# Designing a minibinder for a uracil-DNA glycosylase-like domain

The target is a bacterial uracil-DNA glycosylase-like domain-containing protein.

Target sequence: MNVLWVGLSSKADKNNQLVTPLDSKTTSGKLISKIENDLVKVEFTKTNLVLFAPLDKNKKLRYPTNDECEIFFPQLQKTISEVQPKLICLLGQKVTNFVMKKMVLKNCTYNLSKYKTYPYKELFILPIYHPSYIMVYRKEYKDDYVDAIKKVINEMMENEI

Starting minibinder: MLDWRDEEVRELLDEYIEEVTGPELDAAMRAMGLPPDPIDNEEAFQKVLYASSPAFIRRKLAQ

The two are predicted to dock like this:
Amino acid sequence: MNVLWVGLSSKADKNNQLVTPLDSKTTSGKLISKIENDLVKVEFTKTNLVLFAPLDKNKKLRYPTNDECEIFFPQLQKTISEVQPKLICLLGQKVTNFVMKKMVLKNCTYNLSKYKTYPYKELFILPIYHPSYIMVYRKEYKDDYVDAIKKVINEMMENEI
Amino acid sequence: MLDWRDEEVRELLDEYIEEVTGPELDAAMRAMGLPPDPIDNEEAFQKVLYASSPAFIRRKLAQ
């Protein structure tokens, strides 16, 4: 089974090369690794919606515009076609709002705290809060976050019988 | 002054994320004129992390 993690936008290094999404050395990557490490039969792929680092005039990472999201959405569709994921995990509110509107339903309602999957064609979409928000504002729930996502993935593997 | 593309700066931002508390970030949010607890405002959350982390990062770099 293939699972695709989708963040909002990339970071860049000094050579303007994209930094690995959810690198296991980062705070967010460490939390995601706790999910991945117990799921040995699952193949994980990591990407972002916006495949460049949107920087302001002070070279700080800024939020991507809706137009930037629109420009890159076809590349996300290509990644989905190449990876053939059973599950797409959307990391945070902005990427969820954009992708759900584009792929599922114009007025689809969802709640990032419920760990609910939404069917789309032959795959499922799982909106979740970004790991960095959990680590700052919901540290006491980080084990619950990991366990809930693992439960979703395990249930999907059991239903593939 | 900080180069956010620098690997050491990015690593120290991650350390800040591990160490900063919700109340501390809420105080930084209020200092920026933003409402506390950005559960539904990820853009504000990102802005405050980048605005409030330089003091921490510079202290670590000075060690």

All structures and effects on binding described here are computer predictions, not laboratory measurements.

## The binder's loops and first two helices

Problem: Binder Asp40 sits in the central loop and only grazes target Gln93. What happens with asparagine in its place?

Solution: Predicted affinity is essentially unchanged, and the starting design remains the reference, the best design so far. Asn40 makes no lasting target contact, and binder Leu25 loses its packing on target Val136. A charge this peripheral probably contributes little.

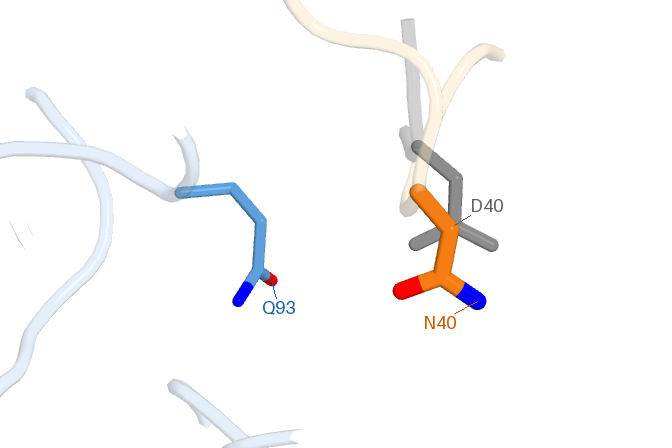
Asparagine in place of binder Asp40 near target Gln93, with the old side chain gray, the new one orange and target residues blue. In every panel, a dashed line is a polar contact in that particular model; the discussion ignores those that don't recur across predictions.

Problem: A variant has lysine in place of Arg10, glutamate in place of Asp14 and phenylalanine in place of Leu25. In the first helix, Arg10 brushes target Lys11, Ala12, Asp13 and Val19, while Asp14 packs on target Thr26 and hydrogen-bonds to Thr27. Leu25, in the second helix, rests on target Val136 and Tyr137. How does the combination fare?

Solution: Predicted affinity falls sharply, and the reference stays. The variant has no reliably modelled binding position. Each mutation keeps its residue's general character, so size or shape may be at fault, but this comparison cannot single one out.

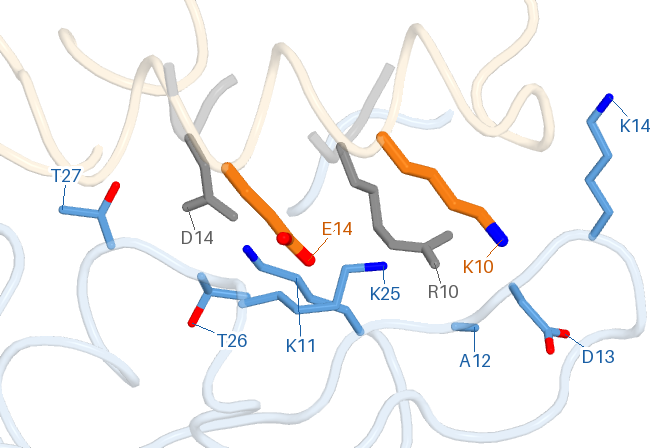
Lysine in place of binder Arg10 and glutamate in place of Asp14, overlaid on the reference pose near target Lys11 to Lys14 and Lys25 to Thr27.

Problem: Arg5, in the binder's N-terminal loop, packs on target Ala12, Asp13 and Lys14, hydrogen-bonds to Asn16 and lies near the like charge of Lys59. Binder Asp40 grazes the target, and Asn41 has no consistent contact. What follows from glutamine in place of Arg5, asparagine in place of Asp40 and aspartate in place of Asn41?

Solution: Predicted affinity increases, and this variant becomes the reference, with all three mutations carried forward. Gln5 packs on target Asp13 and Lys14 and keeps the Asn16 bond. It also hydrogen-bonds to the Asp13 backbone and pairs backbone to backbone with Lys14. Positions 40 and 41 stay peripheral, while binder Tyr50 gains a bond to the target Leu61 backbone. The added bonds and reduced repulsion from Lys59 are plausible reasons, though Gln5 is not tested alone.

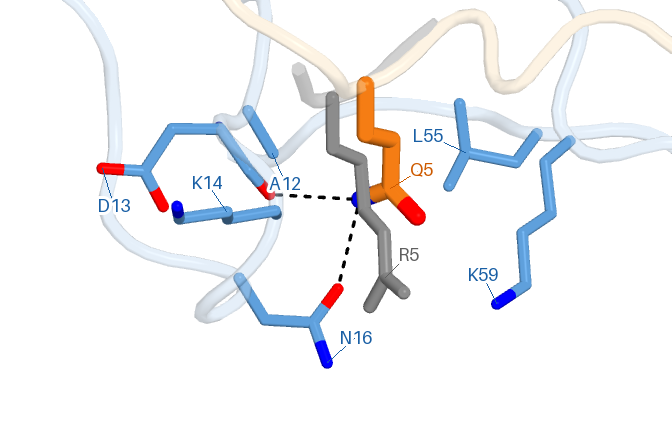
Glutamine in place of binder Arg5, among target Ala12, Asp13, Lys14, Asn16 and Lys59.

## The second and third helices

Problem: Binder Leu25 and the third helix's Phe45 both touch target Val136 and Tyr137, with Phe45 also reaching Ser132 and Tyr133. Binder Tyr50 packs on target Lys60 and Leu61 and bonds to the Leu61 backbone. How does a variant rank with lysine in place of Leu25, leucine in place of Phe45 and histidine in place of Tyr50?

Solution: It ranks far lower and is discarded, with no dependable bound structure. Putting charge on a hydrophobic patch and shrinking two aromatic side chains could each weaken packing, but their effects cannot be separated here.

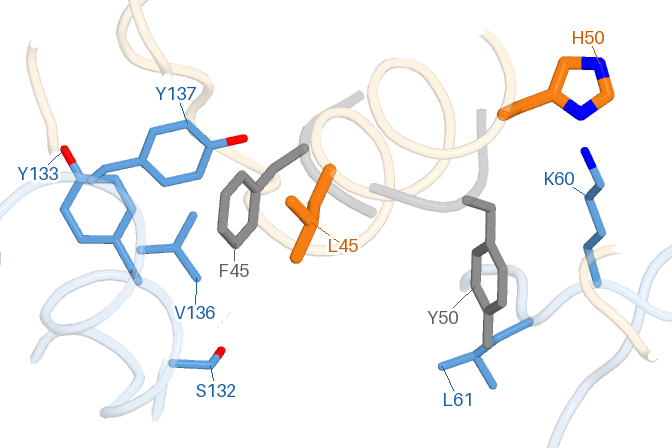
Leucine in place of binder Phe45 and histidine in place of Tyr50, with target Lys60, Leu61, Ser132, Tyr133, Val136 and Tyr137.

Problem: The ring of binder Tyr50 lies against target Lys60 and Leu61. What does arginine in its place do?

Solution: Predicted affinity decreases greatly, so tyrosine stays. The binder cannot be placed with confidence. Arginine can donate hydrogen bonds, but it probably cannot reproduce the ring's packing, and it brings positive charge to a lysine-rich target loop.

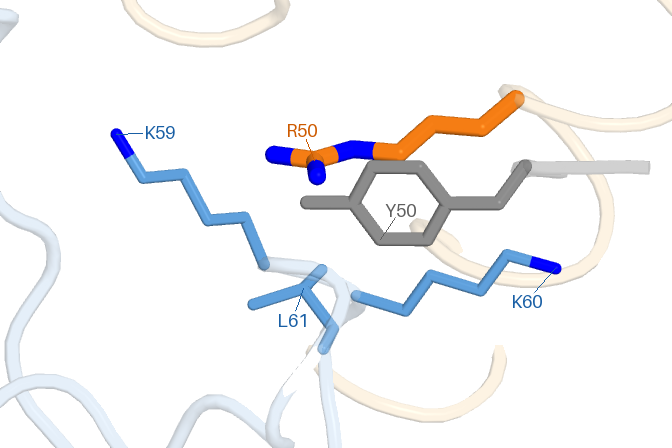
Arginine in place of binder Tyr50, beside target Lys59, Lys60 and Leu61.

Problem: Glu43, in the binder's third helix, packs on target Tyr63. What is the effect of aspartate in its place?

Solution: Predicted affinity is lower, and the reference keeps glutamate. Asp43 still packs on Tyr63, and binder residues 42 and 43 both gain backbone hydrogen bonds to it, so the contacts do not explain the decline. Aspartate's weaker preference for helices may contribute.

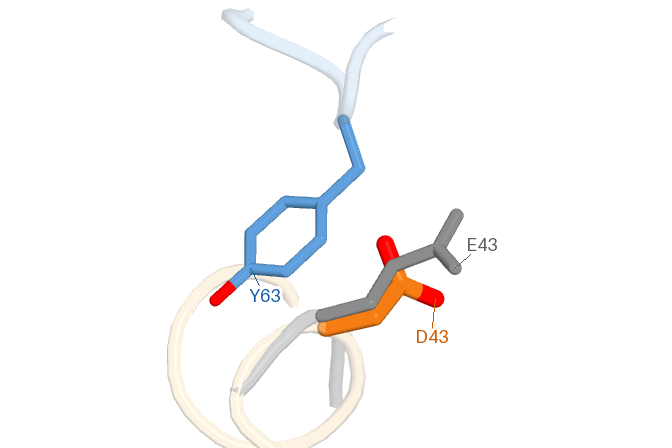
Aspartate in place of binder Glu43, next to target Tyr63.

Problem: Binder Leu25 nestles against target Val136 and Tyr137. What happens when phenylalanine in place of Leu25 is the only mutation?

Solution: The variant ranks much lower and is dropped. No trustworthy complex emerges, perhaps because the space suits a branched aliphatic side chain better than a wide, rigid ring. This mutation could by itself account for the loss in the earlier combination containing it.

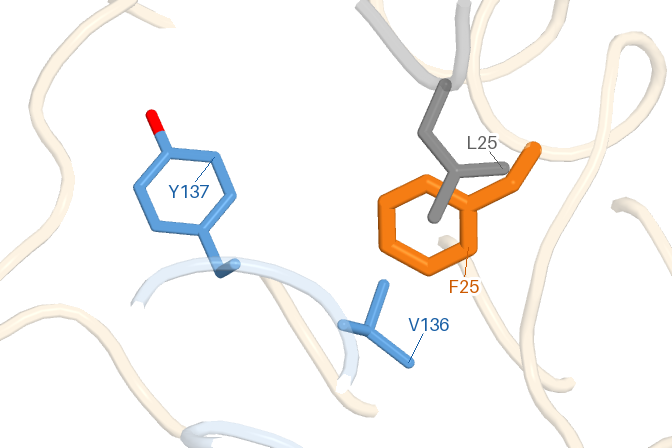
Phenylalanine in place of binder Leu25, against target Val136 and Tyr137.

## The N-terminal segment, the central loop and Tyr50

Problem: Trp4, in the binder's N-terminal loop, packs on target Lys60. How does tyrosine in its place compare?

Solution: Predicted affinity holds about level, and the reference retains tryptophan. Tyr4 only skims Lys60, and binder Tyr50 loses its bond to the target Leu61 backbone. Neither contact seems decisive in this variant.

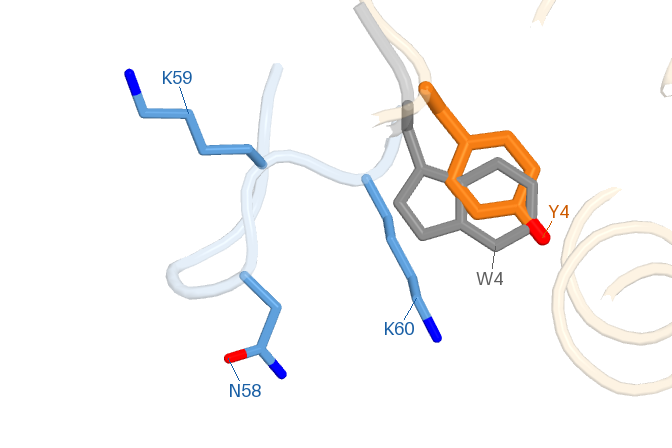
Tyrosine in place of binder Trp4, near target Asn58, Lys59 and Lys60.

Problem: Glu7, in the binder's first helix, forms a salt bridge with target Lys25. What results from glycine in its place?

Solution: Predicted affinity falls steeply, and Glu7 is kept. Gly7 has no stable contact with the target. Besides removing the charge pair, glycine may loosen the helix, and either effect could matter.

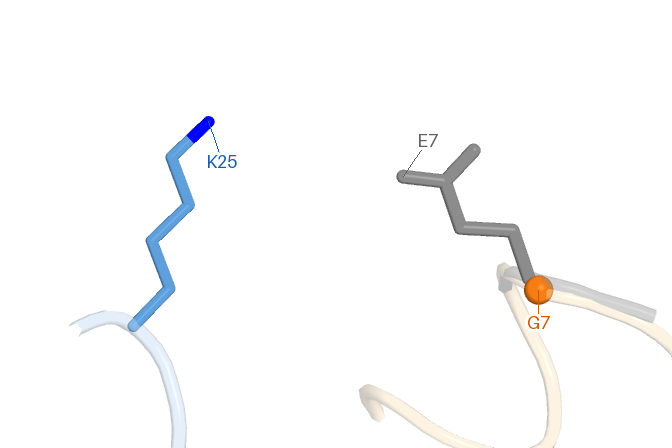
Glycine in place of binder Glu7, opposite target Lys25.

Problem: Ile39, in the binder's central loop, packs on target Tyr129 and Tyr133. How does alanine in its place fare?

Solution: Predicted affinity rises, and the Ala39 variant is the new reference. Alanine packs on Tyr133 alone, while binder Gly22 gains a backbone-to-backbone hydrogen bond with target Val136. The smaller side chain may let the binder settle better against this target helix.

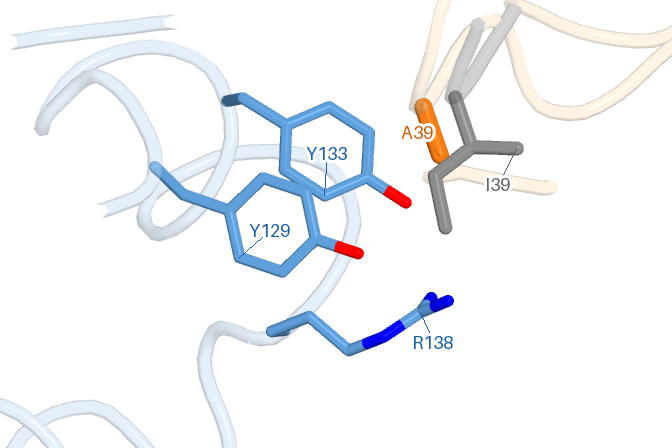
Alanine in place of binder Ile39, with target Tyr129, Tyr133 and Arg138.

Problem: Binder Asp14 packs on target Thr26 and Thr27 and hydrogen-bonds to both the side chain and backbone of Thr27. What does glutamate in its place do on its own?

Solution: This variant ranks lower, so aspartate stays. Glu14 keeps the Thr27 bonds and adds a salt bridge to target Lys11, and binder Ile17 and Val20 gain contacts. However, binder Asp26 loses its packing on target Tyr137, and binder Gln46 loses its bond to the target Leu61 backbone. The longer side chain may shift the binder enough to outweigh those gains.

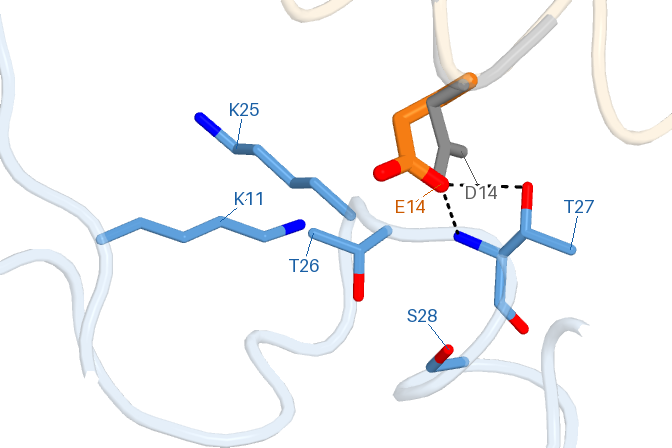
Glutamate in place of binder Asp14, with target Lys11, Thr26 and Thr27.

Problem: Binder Tyr50 packs on target Lys60 and Leu61 and bonds to the Leu61 backbone. What happens with glutamate in its place?

Solution: Predicted affinity is far lower, leaving the reference as it is. Glu50 hardly reaches either residue, and binder Trp4 also loses its packing on Lys60 amid other contact shifts. Since both a positive and a negative replacement rank far lower, the site probably depends more on tyrosine's ring than on charge.

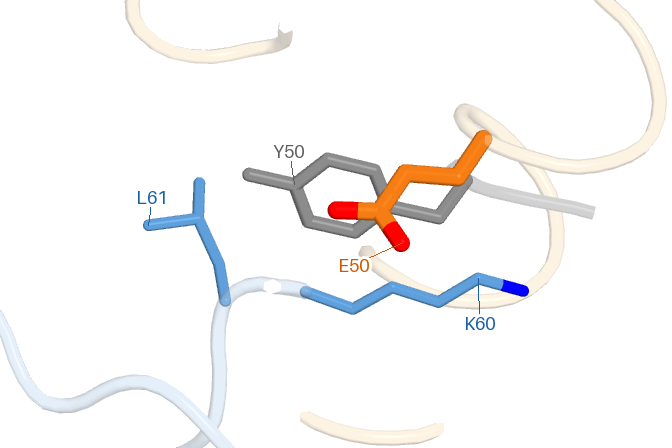
Glutamate in place of binder Tyr50, beside target Lys60 and Leu61.

Problem: Binder Gln5 packs on target Asp13 and Lys14 and hydrogen-bonds to their backbones and to Asn16. What is expected with methionine in its place?

Solution: A large decrease in predicted affinity leaves Gln5 in the reference. The variant's placement on the target is uncertain. Methionine is similar in size to glutamine but lacks the polar tip that both glutamine and arginine offer Asn16, which suggests that hydrogen bonding matters here.

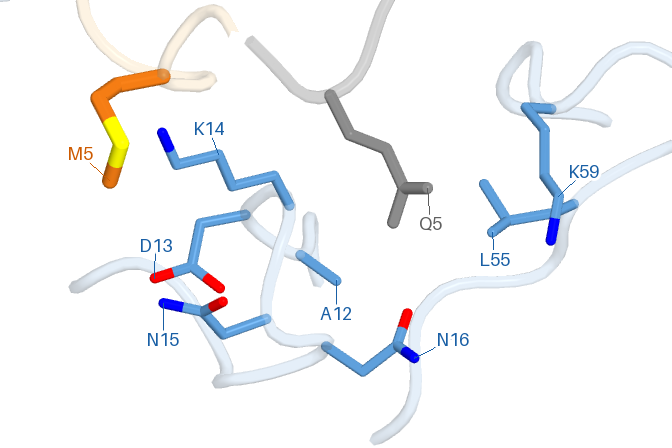
Methionine in place of binder Gln5, overlaid on the reference pose near target Asp13, Lys14 and Asn16.

Problem: Binder Ala39 rests on target Tyr133. How does serine in its place rank?

Solution: It ranks lower, and alanine is retained. Ser39 still touches Tyr133 but gains no hydrogen bond to the target. Packing is lost between binder Arg10 and target Asp13, and between binder Asp37 and target Tyr137. Taken with the isoleucine comparison, this suggests a preference for a side chain both small and nonpolar.

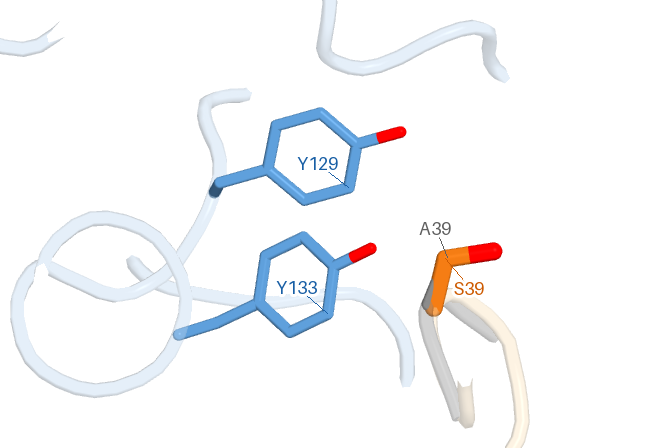
Serine in place of binder Ala39, near target Tyr129 and Tyr133.

## The site at target Tyr63 and Gly92 to Lys94

Problem: Glu42, in the binder's third helix, packs on target Tyr63, Gly92 and Gln93. It hydrogen-bonds to Tyr63 and to the backbones of Gln93 and Lys94. What does aspartate in its place do?

Solution: Predicted affinity increases greatly, and this variant becomes the reference. Asp42 gives up the Tyr63 bond but keeps the packing and both bonds to the target backbone. Binder Gln46 gains a bond to the target Arg62 backbone, although a few other contacts disappear, including the bond from binder Tyr50 to target Leu61. Gln93 and Lys94 begin a target helix, where exposed backbone NH groups favor a negative charge. The shorter side chain may hold its carboxylate there more snugly.

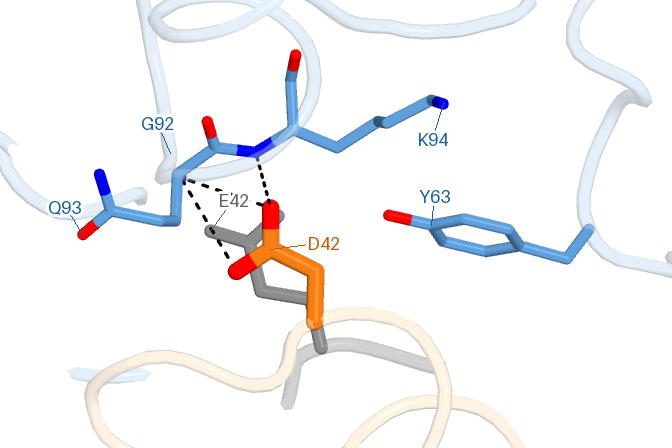
Aspartate in place of binder Glu42, with target Tyr63, Gly92, Gln93 and Lys94.

Problem: Binder Asp42 packs on target Tyr63, Gly92 and Gln93 and bonds to the Gln93 and Lys94 backbones. What happens with asparagine in its place?

Solution: Predicted affinity falls a long way, and Asp42 stays. Asn42 packs on Tyr63 and bonds to it through its own backbone, but loses all contact with Gly92, Gln93 and Lys94. The bond from binder Gln46 to target Arg62 also goes. Asparagine is nearly aspartate's shape, so the site likely needs the carboxylate that aspartate and glutamate share.

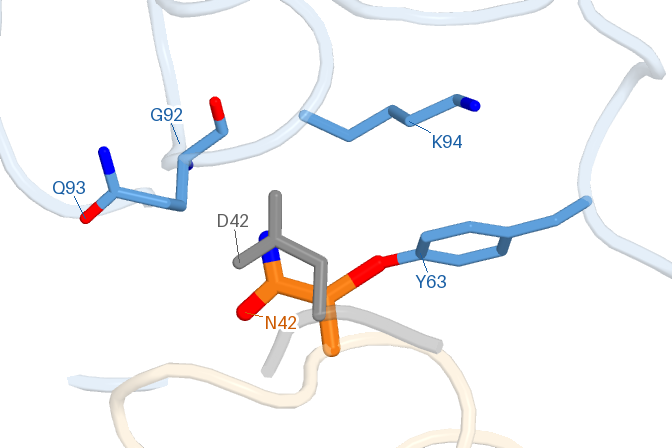
Asparagine in place of binder Asp42, with target Tyr63, Gly92, Gln93 and Lys94.

## The whole interface

The best design has glutamine in place of Arg5, alanine in place of Ile39, asparagine in place of Asp40, aspartate in place of Asn41 and aspartate in place of Glu42. Its predicted affinity is far higher than the starting design's, and its interface is modelled with confidence.

Final minibinder: MLDWQDEEVRELLDEYIEEVTGPELDAAMRAMGLPPDPANDDEAFQKVLYASSPAFIRRKLAQ

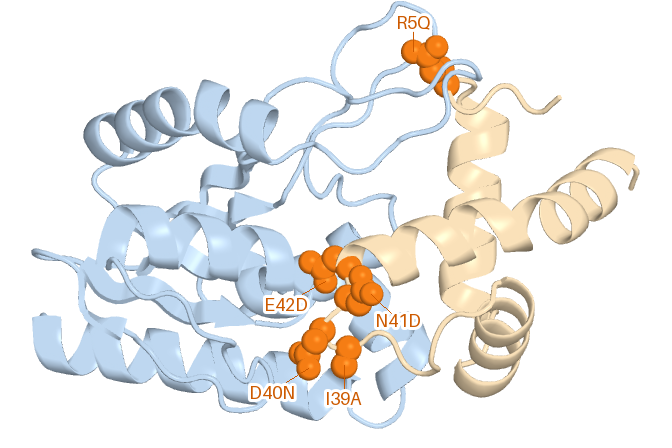
The final complex, with the target pale blue, the binder pale orange and side chains that differ from the start as orange spheres.

The predictions favor a short acidic side chain at binder position 42, facing the backbone of target Gln93 and Lys94. They also favor close nonpolar packing along target Ser132 to Tyr137, supplied by binder Leu25, a small Ala39 and Phe45, although Phe45 is never changed alone. Binder Asp26 and Asp37 add untested polar contacts around that patch.

On the target's loops, the preferred binder residues are tyrosine at 50 against Lys60 and Leu61, glutamate at 43 against Tyr63, and a hydrogen-bonding residue such as glutamine at 5 beside Asp13, Lys14 and Asn16. Aspartate at binder position 14 suits target Thr26 and Thr27. Binder Glu7 is also worth keeping, though its salt bridge is not a steady contact in the final model.

Binder positions 4 and 40 tolerate the conservative mutations tried. The predictions argue most strongly against a neutral amide at 42, a charged residue at 50, a bulky ring at 25, methionine at 5 and glycine at 7.